Binder substitutions against an ArsR-type helix-turn-helix protein

This site on an HTH ArsR-type domain-containing protein from Bacillaceae is largely helical, with leucines, isoleucines and other nonpolar residues lying close to acidic ones. A binder has to cover the greasy surface while accommodating the charges beside it. The design here is an 84-residue minibinder. All structures and binding effects are computed rather than measured.

Target sequence: MSWVMKTDHRMRCICEEGKQQLPAVHNEQSLLELAEMFKALGDSTRLEILSLLLIEDLCKCEIVTALSLPNSTVSHHIKIMEKGGVIKGRREGKYTIYRLCEERLESIISFLRKQ

Starting binder sequence: SKERRQLRRQMRRLRLLGRILKELAKKKLNEDQQKIFIGFYILELRLASIIFEKAERIGDKKAAKRVKKAEKDAANFMKEQAKK

Co-folded model of the target and the binder:
């Protein structure tokens, strides 16, 4: 018995059925964001930075002072935390002020509940 | 007042940490995720301590009572998770 190629119509149906059976595919962006958040929080120094920002917004120099770490080290961790979406910077004059991103954490709770 | 607004903001964040812990506890966590879970619990305890001291200093007895209860509930929750 020889193989018979499926028609273009049948191939389109199979593709549509596959997408419907993989609802996580349309949530791909949310999964990537969650993975970046866990990466941002998987370090003791970054958890210390988060503990400070839970209390009050801080500029980088205040974070450096509070943790007694090199400026470049704090900058490195801040970049990772920003990529994970757990903190955000805003300009106020010559300073960048960092805040905890509560709305990002709320969206993660919603995502976890769907799983 | 400014201090009462800060206290309310910090209480909201404390509740947010508790909600994250509750949802994470429903999941099967790998080793890295377990470290994150423990980290959030430590953050919750530290924030609760700070909120309690601020509430006591400004005389907000309701907030002090609420945060002490939240701290106790979190500790009991973690004891129950450790049995699993």
């Amino acid at each position: 018995m020889s193989w018979v190629m499926k028609t273009d119509h049948r191939m389109r149906c199979i593709c549509e059925e596959g997408k419907q059976q993989l609802p996580a595919v349309h949530n791909e962006q949310s999964l990537l964001e969650l993975a970046e958040m866990f990466k941002a929080l998987g370090d003791s120094t970054r958890l210390e930075i988060l503990s400070l920002l839970l209390i009050e917004d801080l500029c980088k120099c205040e974070i450096v002072t509070a943790l007694s770490l090199p400026n470049s080290t704090v900058s490195h961790h801040i970049k990772i935390m920003e990529k994970g979406g757990v903190i955000k910077g805003r300009r106020e004059g010559k300073y960048t002020i960092y805040r905890l991103c509560e709305e990002r954490l709320e969206s993660i709770i919603s995502f976890l509940r769907k799983q | 007042s400014k201090e009462r607004r800060q206290l309310r903001r910090q209480m909201r964040r404390l509740r947010l940490l508790g909600r994250i812990l509750k949802e994470l506890a429903k999941k099967k966590l790998n080793e890295d995720q377990q470290k994150i879970f423990i980290g959030f619990y430590i953050l919750e305890l530290r924030l609760a301590s700070i909120i309690f001291e601020k509430a006591e200093r400004i005389g907000d007895k309701k907030a002090a009572k609420r945060v002490k209860k939240a701290e106790k509930d979190a500790a009991n929750f973690m004891k129950e998770q450790a049995k699993k």

The binder meets the target mainly through its first two helices. Each mutant is made from, and compared with, the parent sequence, meaning the best design up to that point.

The first mutant is I20L, in binder helix 1, where the isoleucine rests on target L105 and I109. With I20L, the binder is predicted to bind the target far more avidly, and this becomes the parent sequence. The leucine keeps only the I109 contact, but elsewhere binder R13 gains a salt bridge to target D57, and binder I36 and F40 reach target L41 and M37, respectively. Moving the side chain's branch away from the backbone perhaps lets both helices settle better.

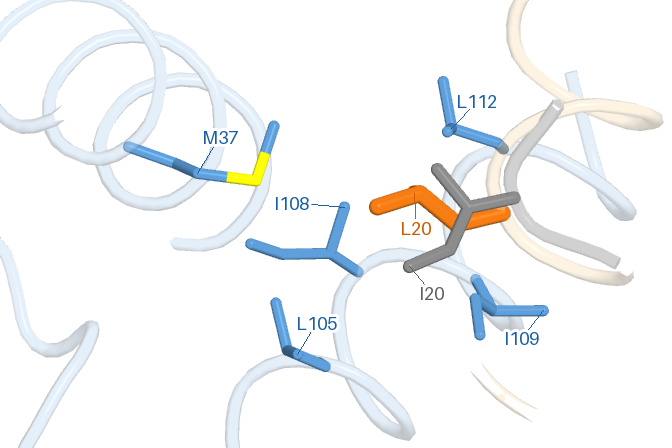
I20L near target M37, L105 and I109, with the old side chain in gray, the new one in orange and target residues in blue. These views use one predicted model apiece and draw its polar contacts as dashes; some don't hold up in repeat predictions, and the text doesn't count them.

L17R replaces a helix 1 leucine that lies against target L54. In this mutant, the binder's predicted hold on the target is much weaker, so L17 stays. No reliable bound structure emerges, plausibly because a charge is hard to bury beside a leucine.

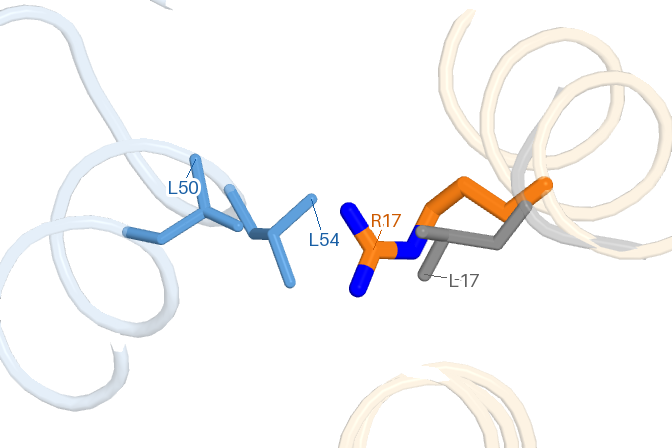
L17R beside target L50 and L54.

Next comes Q6R/R13N/D73N. Binder Q6 grazes target E56, and D73, in helix 3, has no lasting contact. Binder R13 hydrogen-bonds to the backbone of target L53 and L54, lies against L54, L100 and E102, and pairs with D57 and E102. Set against the parent sequence, the mutant is predicted to bind more weakly and is dropped. R6 gains a salt bridge to target E56, but N13 retains only the L54 hydrogen bond and L100 contact, and binder L17 leaves target L54. Losing the arginine's salt bridges is the likeliest cost.

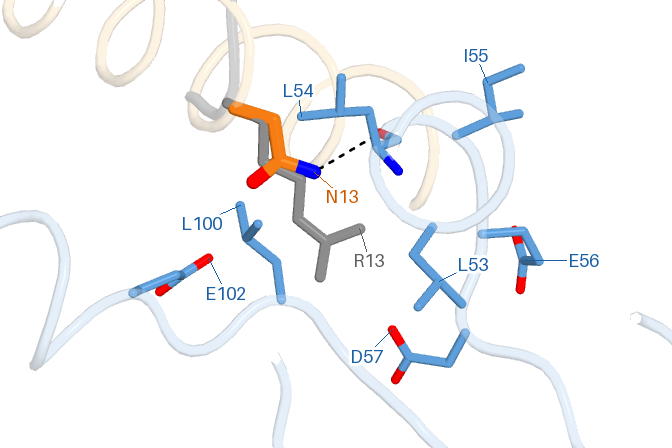
R13N among target L53, L54, D57, L100 and E102.

In R9K/K27E/Q33Y, the original R9 brushes target E56, Q33 rests on target F38, and the loop residue K27 lies on target L112 and hydrogen-bonds to its backbone. With these substitutions, the binder is expected to bind far less avidly, and none is kept. Y33 stays on F38, and K9 pairs with target D57 while binder R13 loses that partner. Binder I36 also slips off target L41 and G42. E27 scarcely reaches L112 and cannot donate the lysine's hydrogen bond, which may explain part of the loss.

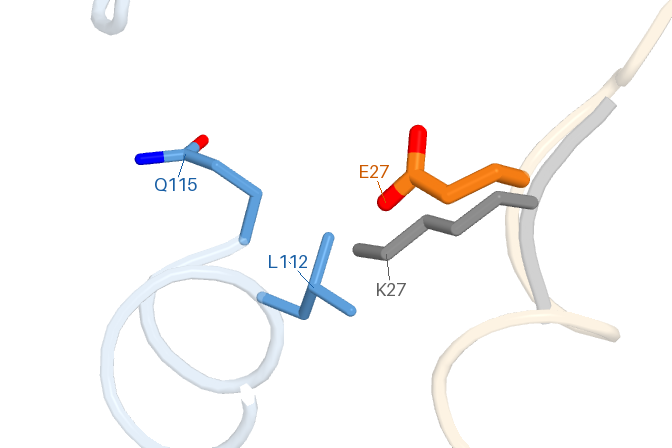
K27E near target L112 and Q115.

R9I/R13W/K27R alters binder R9, at the fringe of target E56, along with the R13 network and the K27 link to target L112. The mutant's computed hold is much weaker, and the parent sequence stands. No dependable pose is found. Tryptophan cannot replace arginine's salt bridges, though the other substitutions may contribute.

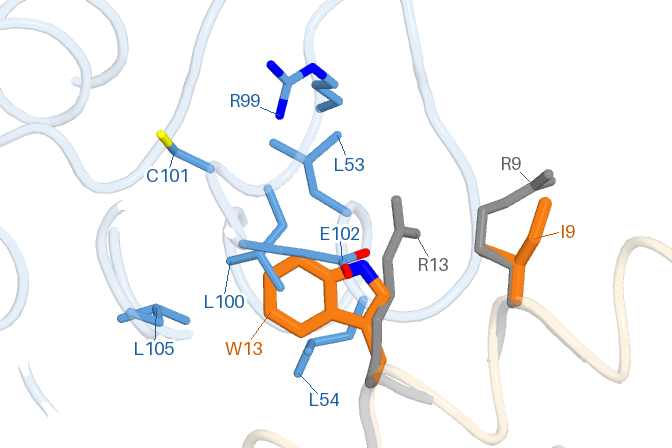
R13W and R9I, overlaid on the earlier design's pose, near target L53, L54, L100 and E102.

L16Y/L29R/Q33E changes binder L16, which nestles against target E102, L105, E106 and I109, as well as L29, which skims target F38, and Q33, which rests on it. Compared with the parent sequence, the mutant is predicted to bind far more weakly and is discarded. Its placement is uncertain. Tyrosine may crowd the leucine's site, or the new charges may sit poorly beside F38.

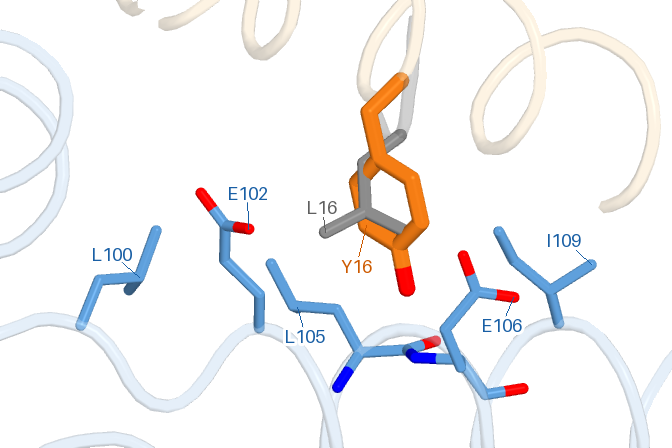
L16Y beside target E102, L105, E106 and I109.

In L20M/E23L/I36L, the original L20 touches target I109, E23 lies along target L112 and R113 and pairs with the latter, and I36 covers target F38, L41 and G42. The mutant is expected to bind far less avidly and is not retained. The prediction gives no trustworthy complex. The salt bridge is necessarily gone, but altered side-chain shapes could matter as much.

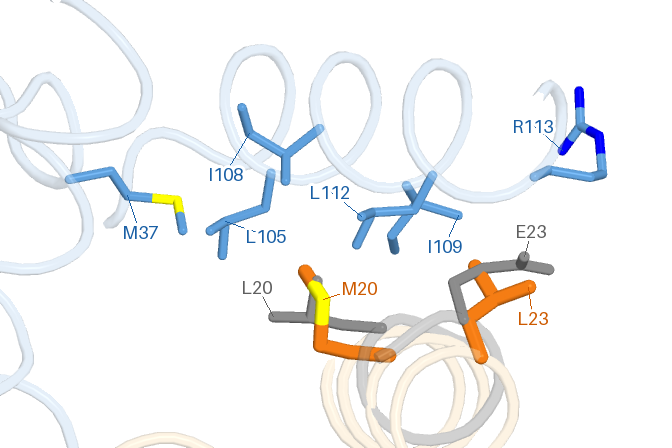
E23L and L20M near target M37, I109, L112 and R113.

L16A/R19Y/R46M affects the L16 site again, plus binder R19, which pairs with target E106 and leans on I109, and binder R46, which pairs with target E48. The modelled hold is much weaker, so the parent sequence remains. Without a credible pose, one can only infer that less packing and the loss of charge partners are costly together.

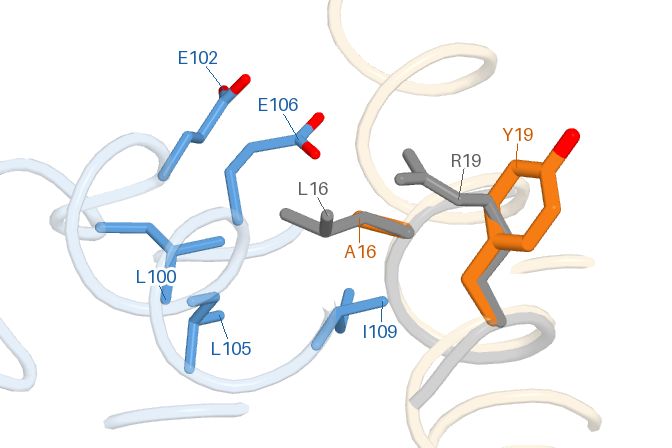
L16A and R19Y, overlaid on the earlier design's pose, near target E102, L105, E106 and I109.

I36E changes only the helix 2 isoleucine over target F38, L41 and G42. Relative to the parent sequence, it is predicted to bind far more weakly and is rejected. Glutamate still meets F38 and G42 but loses L41. A carboxylate probably pays heavily for shedding water against this nonpolar patch.

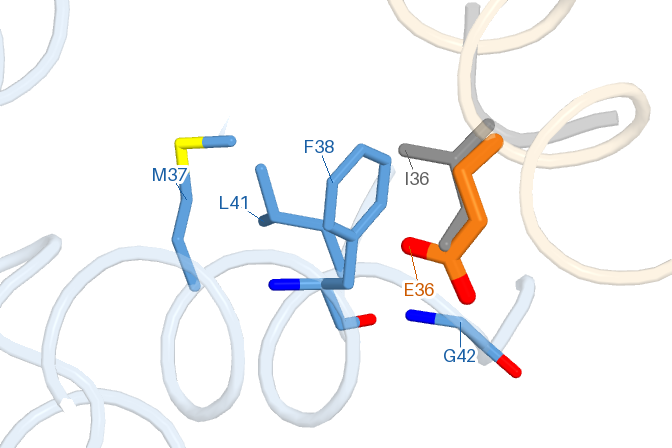
I36E against target F38, L41 and G42.

In L43I/K54R/E80K, only binder L43 starts with steady target contacts, to L50, S51 and L54. With these substitutions, the binder is predicted to bind more avidly, and all three enter the parent sequence. I43 sits on target L47 and S51, while binder L47 gains target I55 and binder L17 loses its packing on target L54. R54 and K80 remain off the interface. Helix 2 may fit better, or the added positive charge may suit the target's acidic residues; the effects cannot be separated.

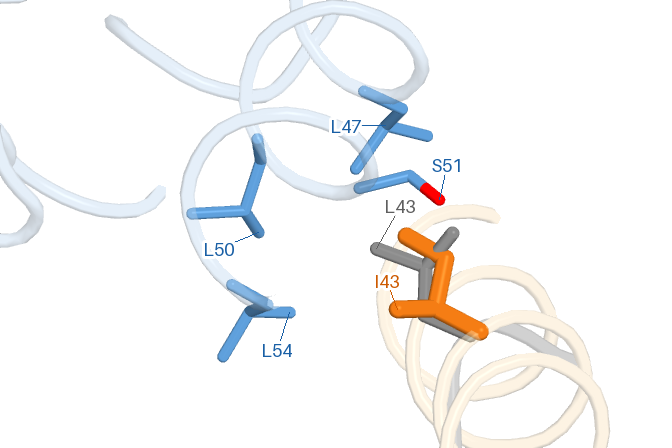
L43I among target L47, L50, S51 and L54.

L20V/F40L/R46I shortens binder L20, on target I109, and replaces F40, which now spans target M37, L41, L47 and L50, and R46, which bonds to target E48 and S51. The predicted hold is weaker, and the mutant is set aside. V20 touches target L105 and I109, but L40 keeps only L41, I46 has no steady partner, and binder L16 loses L105 and I109. Reduced coverage and lost polar bonds could both be responsible.

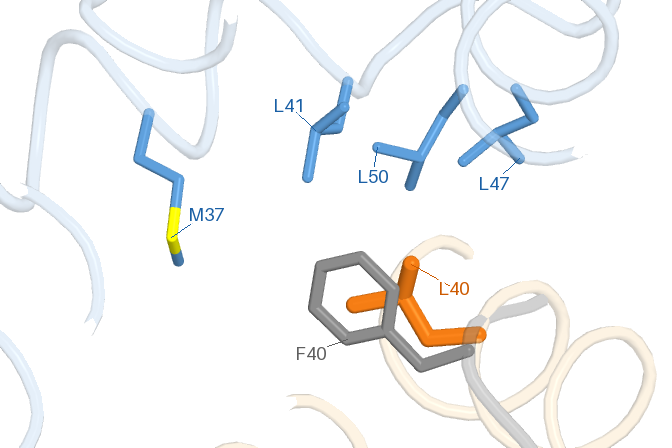
F40L beside target M37, L41, L47 and L50.

In Q6R/Q10R/L24F, the original Q6 hydrogen-bonds to target E56, Q10 does so to the backbone of target I55, and L24 lies on target F38 and L112. Against the parent sequence, the mutant is computed to bind more weakly and is not adopted. Both arginines pair with E56, R10 keeps the backbone bond, and F24 adds target L34 and M37. These richer contacts do not explain the loss.

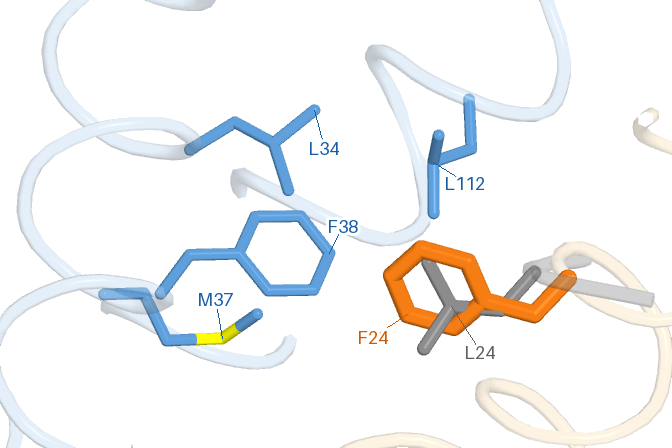
L24F among target L34, M37, F38 and L112.

Q6F/Q10Y/R46H replaces the same glutamines, bonded to target E56 and I55, and the arginine bonded to target E48 and S51. The mutant is expected to bind far less avidly, leaving the parent sequence unchanged. Y10 keeps the backbone bond and rests on I55, but F6 and H46 make no lasting contact. Their missing polar interactions are a plausible cause.

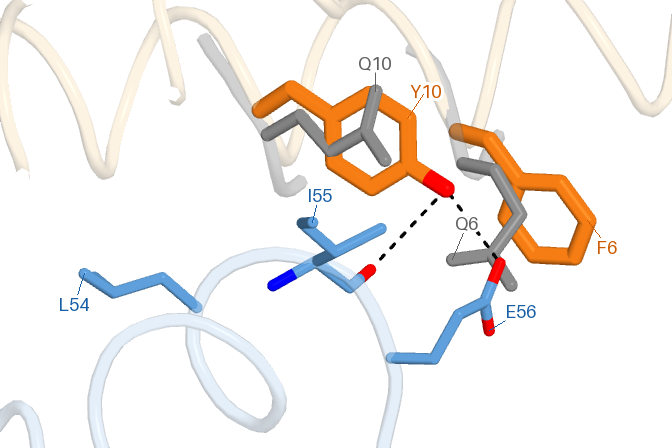
Q10Y and Q6F near target L54, I55 and E56.

Q10V tests the glutamine bonded to the target I55 backbone on its own. The predicted hold is weaker, so Q10 is kept. Valine touches I55 but has no side-chain donor, suggesting that nonpolar contact does not repay the lost hydrogen bond.

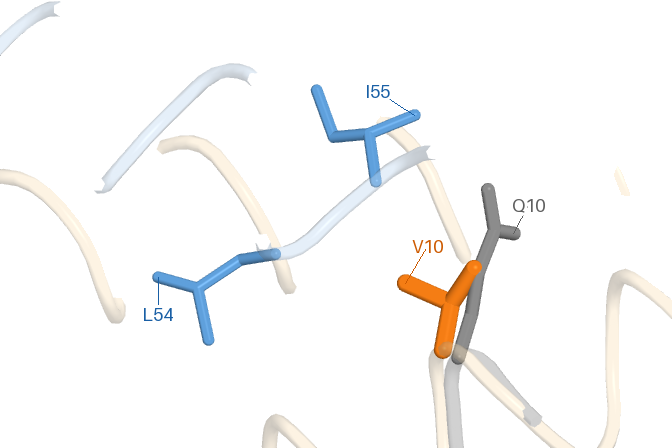
Q10V beside target L54 and I55.

I36T/E44H/E56K returns to binder I36, over target F38, L41 and G42, and changes binder E44 and E56, neither steadily in contact. Compared with the parent sequence, the mutant is predicted to bind more tightly and takes its place. T36 keeps F38 and L41, while H44 and K56 stay clear of the target. Binder L20 gains target M37, K27 adds a bond to the target Q115 backbone, and R13 loses target L100. Neutral, branched threonine seems tolerable where glutamate is not, although the gain could come from removing the acidic residues.

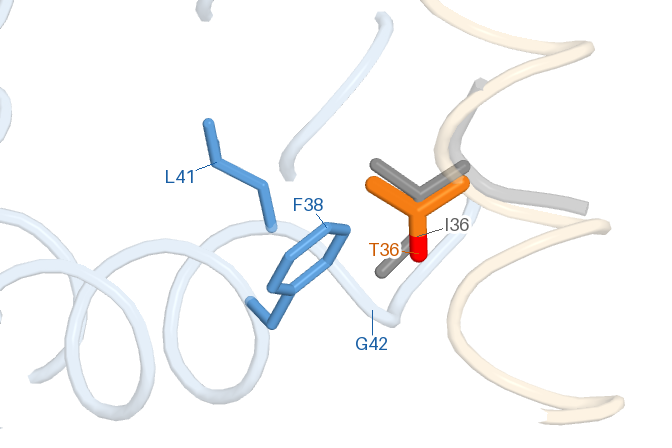
I36T against target F38, L41 and G42.

In R12Y/R13L/L17V, the original R12 pairs with target E102, R13 bonds to target D57, E102 and the L53 and L54 backbone, and L17 grazes target L54. The mutant is expected to bind far less avidly and is dropped. Y12 rests on E102 and hydrogen-bonds to target E106, L13 merely lies against L54 and E102, and V17 remains marginal. Binder R9 picks up E102, but Q10 loses its backbone bond. As with the other R13 mutants, dismantling that polar network probably hurts.

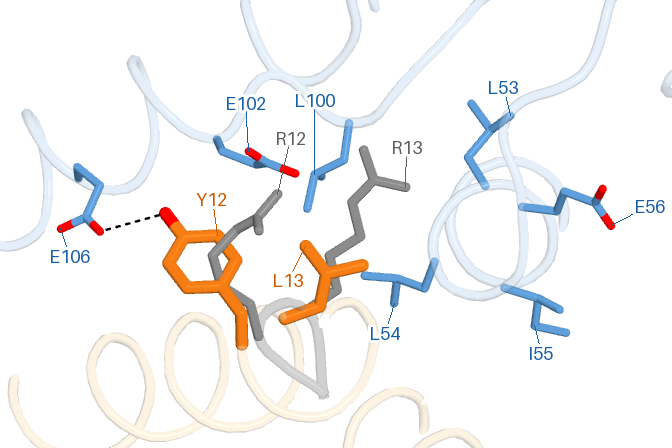
R13L and R12Y near target L53, L54, E102 and E106.

L16G removes the binder side chain seated against target E102, L105, E106 and I109. The computed hold is much weaker, and L16 stays. No convincing pose results. Glycine likely both empties the site and loosens helix 1.

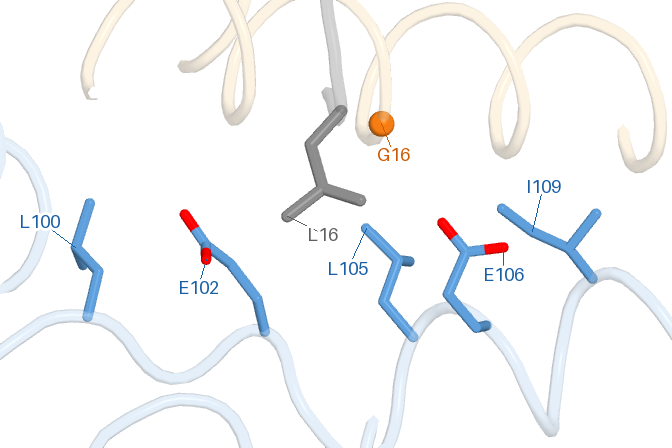
L16G beside target E102, L105, E106 and I109.

The best design overall carries I20L/I36T/L43I/E44H/K54R/E56K/E80K. It has a confidently modelled interface and is predicted to bind far better than the starting binder.

Final binder sequence: SKERRQLRRQMRRLRLLGRLLKELAKKKLNEDQQKTFIGFYIIHLRLASIIFERAKRIGDKKAAKRVKKAEKDAANFMKKQAKK

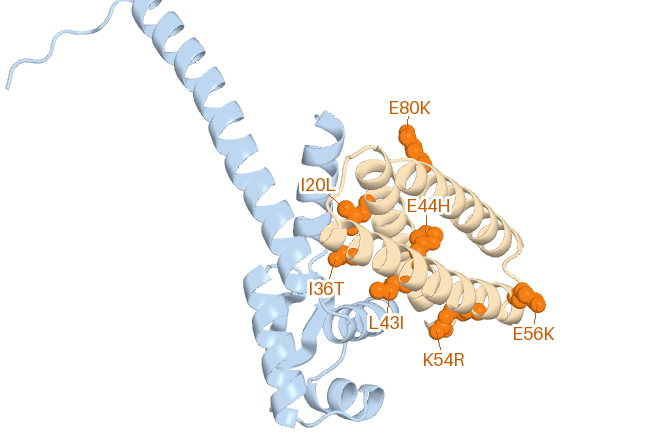
The final complex, with the target in pale blue, the binder in pale orange and side chains differing from the start as orange spheres.

The predictions favor a nonpolar center on binder helix 1, with leucines at 16 and 20 facing target L105, I109 and M37, and L24 covering target F38 and L112. On helix 2, they favor an uncharged residue at 36, phenylalanine at 40 and isoleucine at 43 against target F38, L41, L47 and L50, with binder L47 and I50 covering target I55. Around these, they favor donors to the target backbone at binder 10, 13 and 27, and arginines at 12, 13 and 19 for target D57, E102 and E106.

They disfavor arginine at binder 17, glutamate at 36, glycine at 16 and valine at 10, each tested alone. The case for R13, K27, F40 and R46 rests on combined substitutions and is less certain. Extra contacts alone do not ensure better predicted binding, so preserving the polar bonds while adjusting nonpolar shape looks the most promising course.